The target is a TRAM domain-containing protein from Halobacteria.

Target sequence (residues cited without a prefix): MTLTRSDVERGDRVVVSFADDDEEEYAGEVTGLAEHRIRIEPDASVVTRIRVGVDDAGQPAGARVETHHRELTREVADLEFEG

Starting antibody Fv (heavy chain H: and light chain L:, each numbered sequentially): VH: EVKLHQSGAELVNPGASVKISCKAPGYTLTDNYIEWVKQRPGHGLEWIGEIYAGDGNTNYNEKFKDKATFTADTSSNTAYMQLSSLTSDDSAVYYCAKLSVVYWGQGTTVTVSS VL: DIELTQSPSSMYASLGERVTITCKASQDEDWDINWFQQKPGKSPKTLIYHVSKLHDGVPSRFSGSGSGQDYSLIISSLEFEDMGIYYCLQTEDLPYTFGGGTKLELK

All structures and binding effects described here were computed, not measured in a laboratory.

## Variant 1

The replacements were Y to D at position H:27 and E to L at L:29. H:Y27 had only grazed H69, and L:E29 had grazed L33 and A34. Modeling suggested that the binder lost much of its affinity, so the starting design remained the current lead. No reliable pose emerged, and such faint original contacts did not explain the loss.

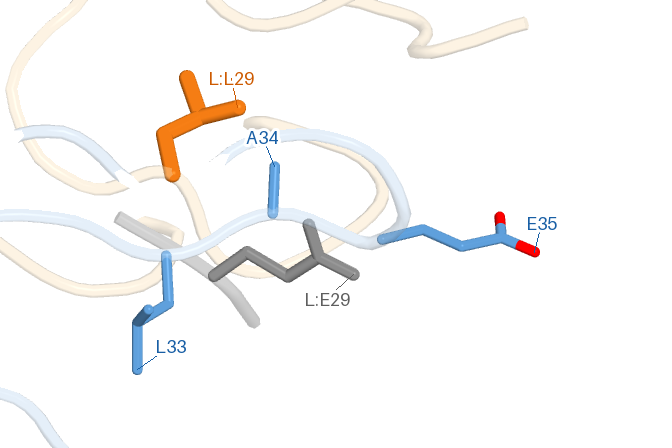
E to L at L:29, overlaid on the earlier pose near target L33, A34 and E35, with the old side chain gray, the new one orange and target residues blue. In every panel, a dashed line is a polar contact in that particular model; the discussion ignores those that don't recur across predictions.

## Variant 2

This variant changed N to V at H:32 and Y to H at L:96. H:N32 had hydrogen-bonded to the E71 backbone, and L:Y96 to R64. All told, it was predicted to bind more weakly and was dropped. Its placement was uncertain, but valine lacks a polar side chain, and histidine may have been too short to reach R64.

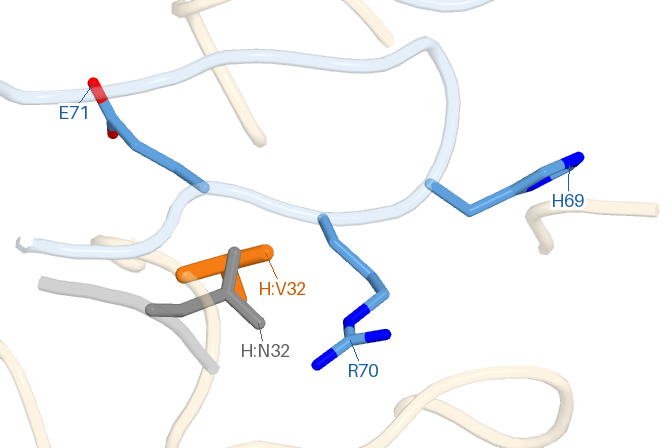
N to V at H:32, with target H69, R70 and E71.

## Variant 3

Y became Q at H:27, which had brushed H69, and Y became D at H:52, which had packed against L72 and T73 and bonded to the T73 backbone. The predicted outcome was little change in affinity, and the lead stood. H:Q27 still brushed H69, while H:D52 scarcely reached T73. New packing of H:L99 against E66 and R70 may have offset the missing ring.

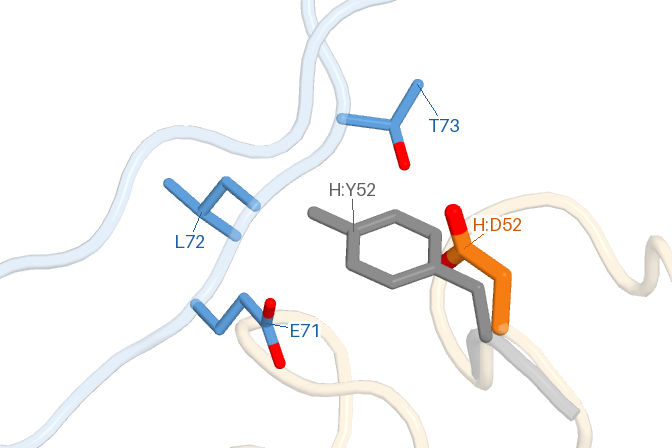
Y to D at H:52, with target E71, L72 and T73.

## Variant 4

The replacements were Y to R at H:33 and D to M at L:30. H:Y33 had rested against R64 and hydrogen-bonded to T73; L:D30 had touched G32 and formed a salt bridge with R10. Modeling suggested a loss of affinity, and neither was kept. No dependable pose was found. An arginine beside R64 could plausibly have been repelled.

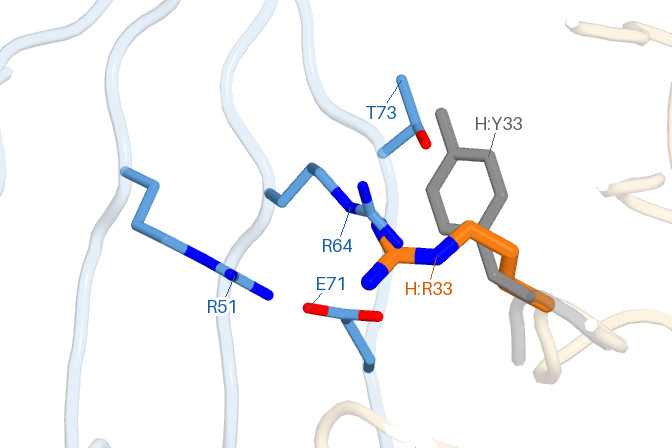
Y to R at H:33, overlaid on the earlier pose with target R51, R64, E71 and T73.

## Variant 5

Here Y became G at H:33, removing the ring beside R64, and H became E at L:50, which had hydrogen-bonded to R49 and E66. Overall, predicted binding was about the same, and the lead was unchanged. H:G33 hardly touched E71, but L:E50 formed a salt bridge with R49, and H:Y52 now bonded to R64 and E71. These gains probably compensated for the ring.

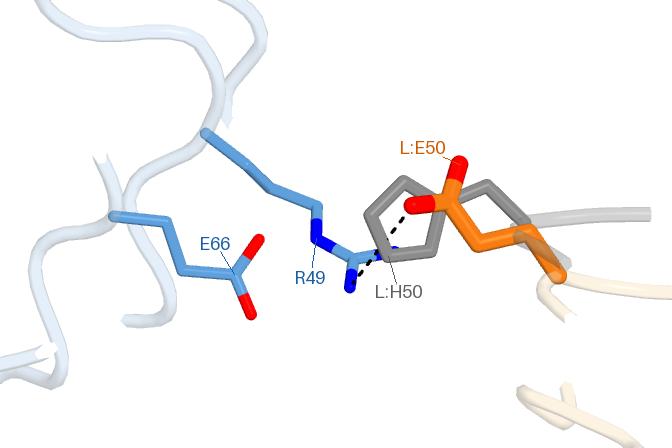
H to E at L:50, with target R49 and E66.

## Variant 6

This variant changed Y to F at H:33, beside R64 and T73, and L to I at H:99, which had no stable target contact. The prediction was a large gain of affinity, and it became the current lead.

H:F33 gave up the T73 bond but packed against R64 and E71 and made a backbone hydrogen bond with E71. H:I99 lay against E66, H69, R70 and E71, while neighboring H:S100 gained bonds to R49 and R51. A closer fit along this stretch probably helped, though neither replacement was tested alone.

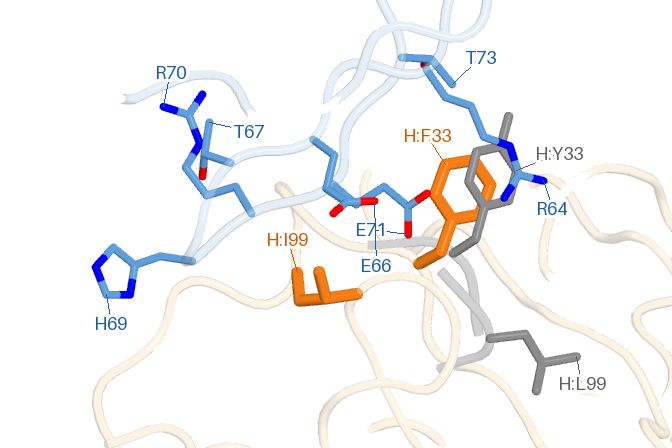
Y to F at H:33 and L to I at H:99, with target R64, E66, T67, H69, R70, E71 and T73.

## Variant 7

D became R at H:31, which had formed a salt bridge with R70, and S became N at H:100, which had bonded to R49, R51 and E71. Modeling suggested a steep loss of affinity, and the lead stood. The complex could not be placed confidently. Arginine likely opposed R70, and asparagine may have crowded the space that serine filled.

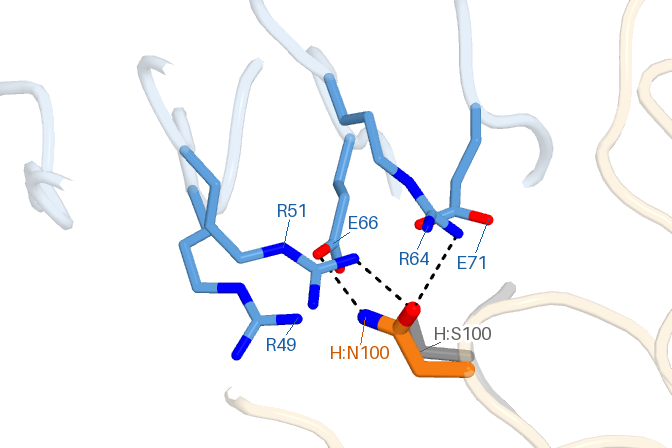
S to N at H:100, with target R49, R51, R64, E66 and E71.

## Variant 8

The replacements were E to W at H:35, which had sat near the like-charged E71, and E to H at H:50, a salt-bridge partner of R64. Together they were predicted to weaken binding greatly and were discarded. No clear pose resulted. Any relief of repulsion was presumably outweighed by the lost bridge or the bulk of tryptophan.

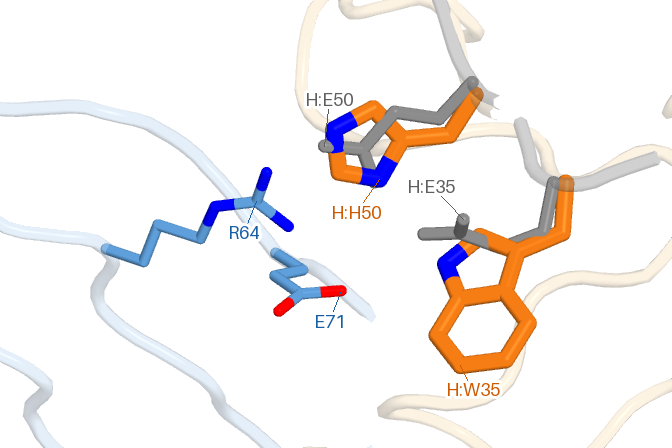
E to W at H:35 and E to H at H:50, overlaid on the earlier pose with target R64 and E71.

## Variant 9

D became Y at H:31 and E became D at H:50, altering the partners of R70 and R64, respectively. The predicted outcome was a large loss of affinity, leaving the lead in place. H:Y31 packed against R70 and L72 without a salt bridge, and H:D50 made no lasting contact. Aspartate preserved the charge but was apparently too short to reach R64.

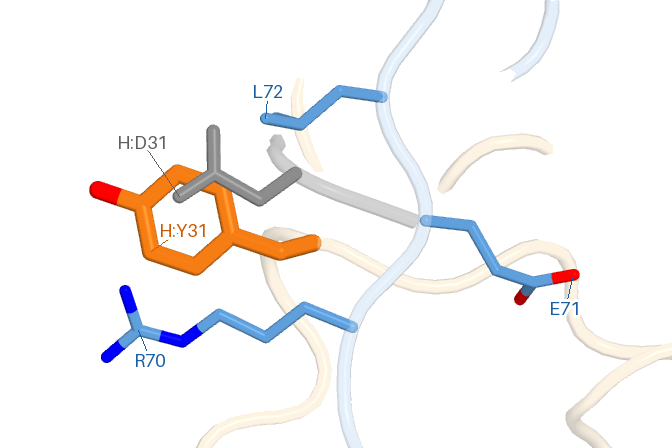
D to Y at H:31, with target R70, E71 and L72.

## Variant 10

This variant changed I to N at H:99, which had packed against E66 and H69 to E71, and K to T at L:53, which had paired with E41. Modeling suggested that affinity was retained, and the lead stayed. L:T53 lost contact, but H:N99 still touched H69 and R70 and bonded to the T67 and R70 backbones. Polar bonds apparently could substitute for some packing here.

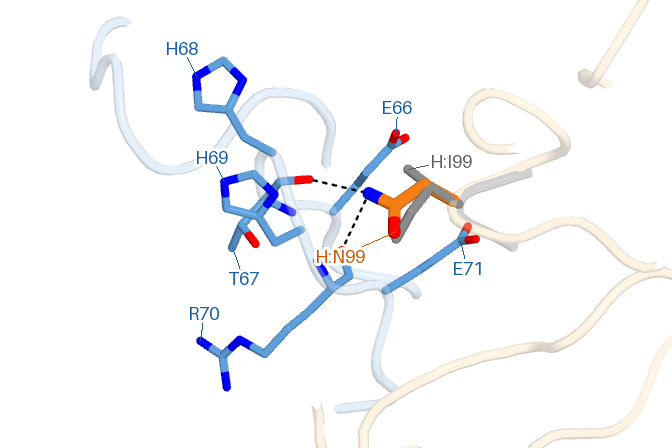
I to N at H:99, with target E66 through E71.

## Variant 11

N became Q at H:32, which had touched R70 and bonded to the E71 backbone. T became N at L:91, which had bonded to R49 and R51. All told, the variant was predicted to bind more strongly and became the current lead.

L:N91 preserved its bonds, and adjacent L:E92 gained a backbone bond to R51. H:Q32 kept only the R70 packing, while H:D31 and H:F33 lost backbone bonds to E71. These mixed changes did not clearly explain the gain.

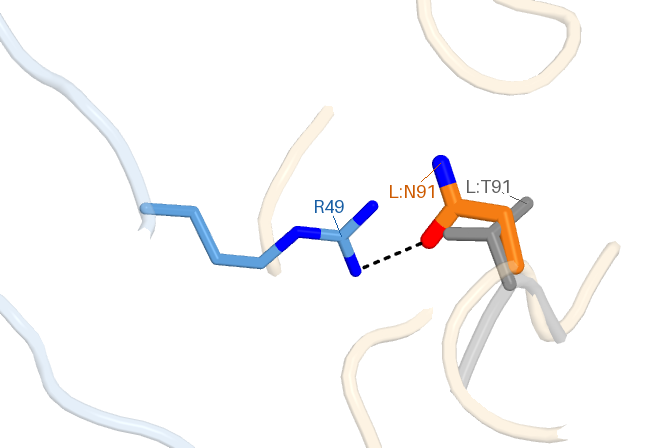
T to N at L:91, with target R49.

## Variant 12

The replacements were V to L at H:101, which had no persistent contact, and D to W at L:30, which had paired with R10 and bonded through its backbone to R39. The prediction was a gain of affinity, and both entered the current lead.

L:W30 lost the salt bridge but kept the R10 packing and R39 bond; its broad ring may have suited the flat face of arginine. H:L101 still made no steady contact, although an indirect effect was possible, since H:D31 recovered its backbone bond with E71 and H:Q32 reached the H69 backbone.

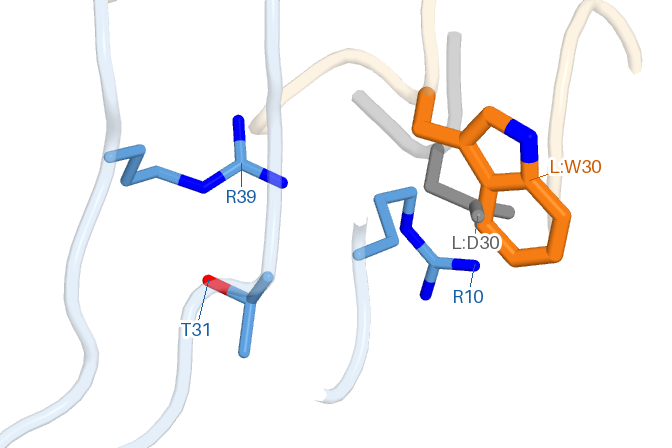
D to W at L:30, with target R10, T31 and R39.

## Variant 13

D became L at L:32 and D became I at L:93, removing the salt-bridge partners of R49 and R37, respectively. Modeling suggested essentially unchanged affinity, and neither was adopted. L:L32 packed against R39, E41 and R49, while L:I93 merely grazed R37. L:E92 formed a new bridge to R49, which probably softened the losses.

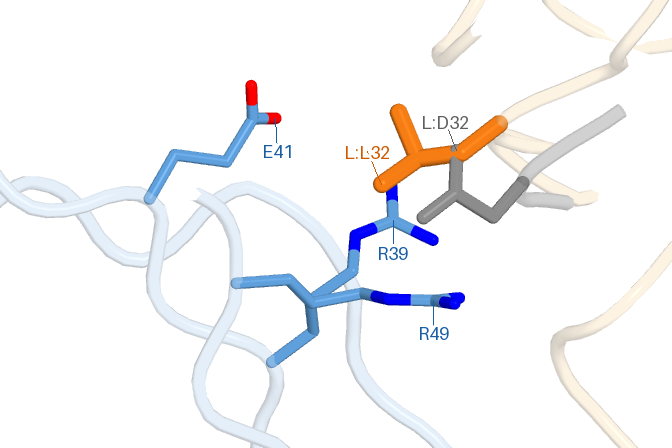
D to L at L:32, with target R39, E41 and R49.

## Variant 14

This variant changed D to R at L:93, the partner of R37, and Y to N at L:96, which had bonded to R51 and R64. Overall it was predicted to bind more weakly and was set aside. Neither new residue held a contact, and H:E35 lost a salt bridge with R64. Repulsion from R37 and the short reach of asparagine were both plausible causes.

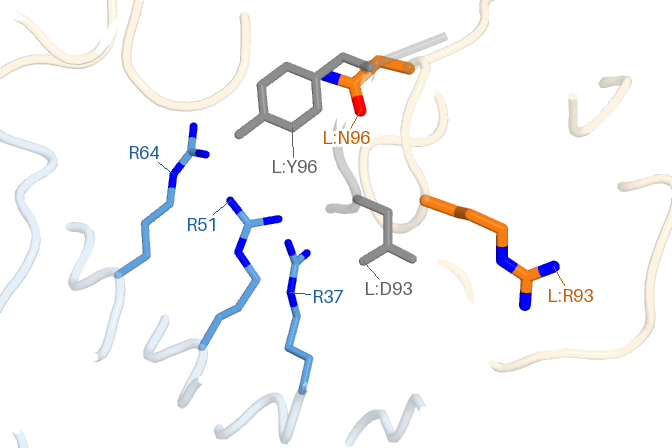
Y to N at L:96 and D to R at L:93, with target R37, R51 and R64.

## Variant 15

E became L at H:50 and D became W at L:93, replacing acids paired with R64 and R37. The predicted outcome was a severe loss of affinity, and the lead stood. No trustworthy pose was obtained. Since L:93 had tolerated isoleucine, the lost R64 bridge was the likelier cause, although tryptophan might also have clashed.

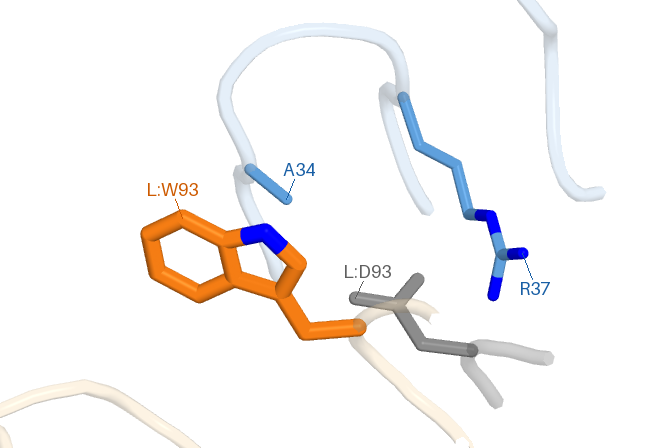
D to W at L:93, with target A34 and R37.

## Variant 16

The replacements were F to W at H:33, which had packed against R64, E71 and L72, and K to S at H:98, which had skimmed H69. Modeling suggested a loss of affinity, and neither was retained. H:W33 bonded to E71 and T73 but left L72, and H:S98 made no stable contact. The H:E35 bridge to R64 and H:Y27 packing on H69 also disappeared, so either replacement may have unsettled its neighbors.

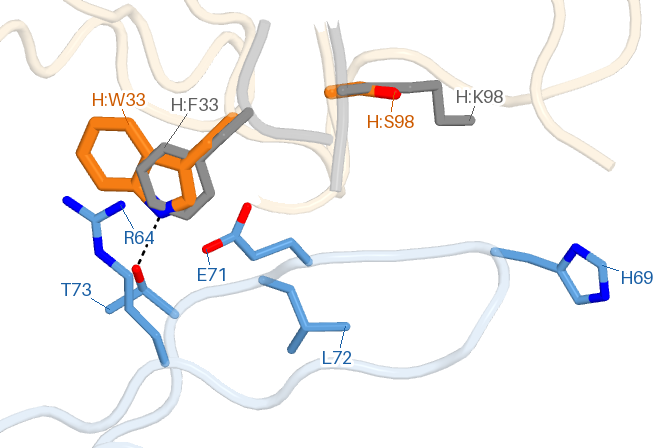
F to W at H:33 and K to S at H:98, with target R64, H69, E71, L72 and T73.

## What the predictions favored

The best design was variant 12, with a confidently modeled interface and far stronger predicted binding than the start. It combined the replacements of variants 6, 11 and 12.

Final sequence: VH: EVKLHQSGAELVNPGASVKISCKAPGYTLTDQFIEWVKQRPGHGLEWIGEIYAGDGNTNYNEKFKDKATFTADTSSNTAYMQLSSLTSDDSAVYYCAKISLVYWGQGTTVTVSS VL: DIELTQSPSSMYASLGERVTITCKASQDEWWDINWFQQKPGKSPKTLIYHVSKLHDGVPSRFSGSGSGQDYSLIISSLEFEDMGIYYCLQNEDLPYTFGGGTKLELK

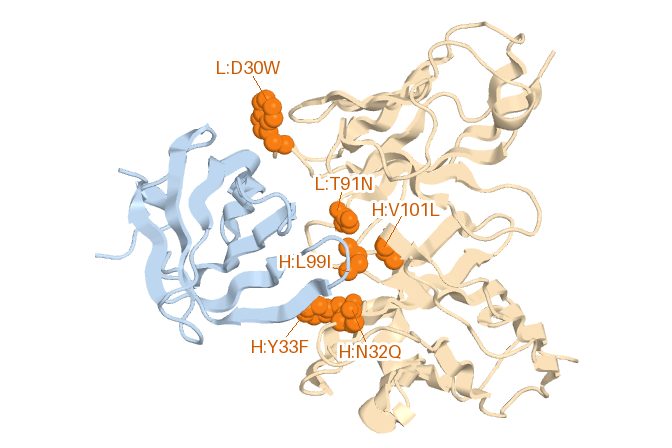
The final complex, with the target pale blue, the binder pale orange and side chains differing from the start as orange spheres.

The predictions favored meeting this arginine-rich surface with well-placed acids, above all glutamate at H:50 for R64 and aspartate at H:31 for R70. Every variant altering either fared far worse, though always alongside another replacement. L:E92 engaged R37 and R39, while small H:S100, polar L:N91 and long L:Y96 supplied hydrogen bonds around R49, R51 and R64.

Close packing along R64 to L72 was also favored, with phenylalanine at H:33 and isoleucine at H:99 the best combination tried, and glutamine accommodated at H:32. Not every salt bridge was needed: tryptophan suited L:30, and aliphatic residues were tolerated at L:32 and L:93.

The predictions argued against placing arginine opposite target arginines at H:31, H:33 or L:93, shortening H:50 or L:96, and adding bulk at H:35 or H:100, with the caution that each was tested only as part of a pair.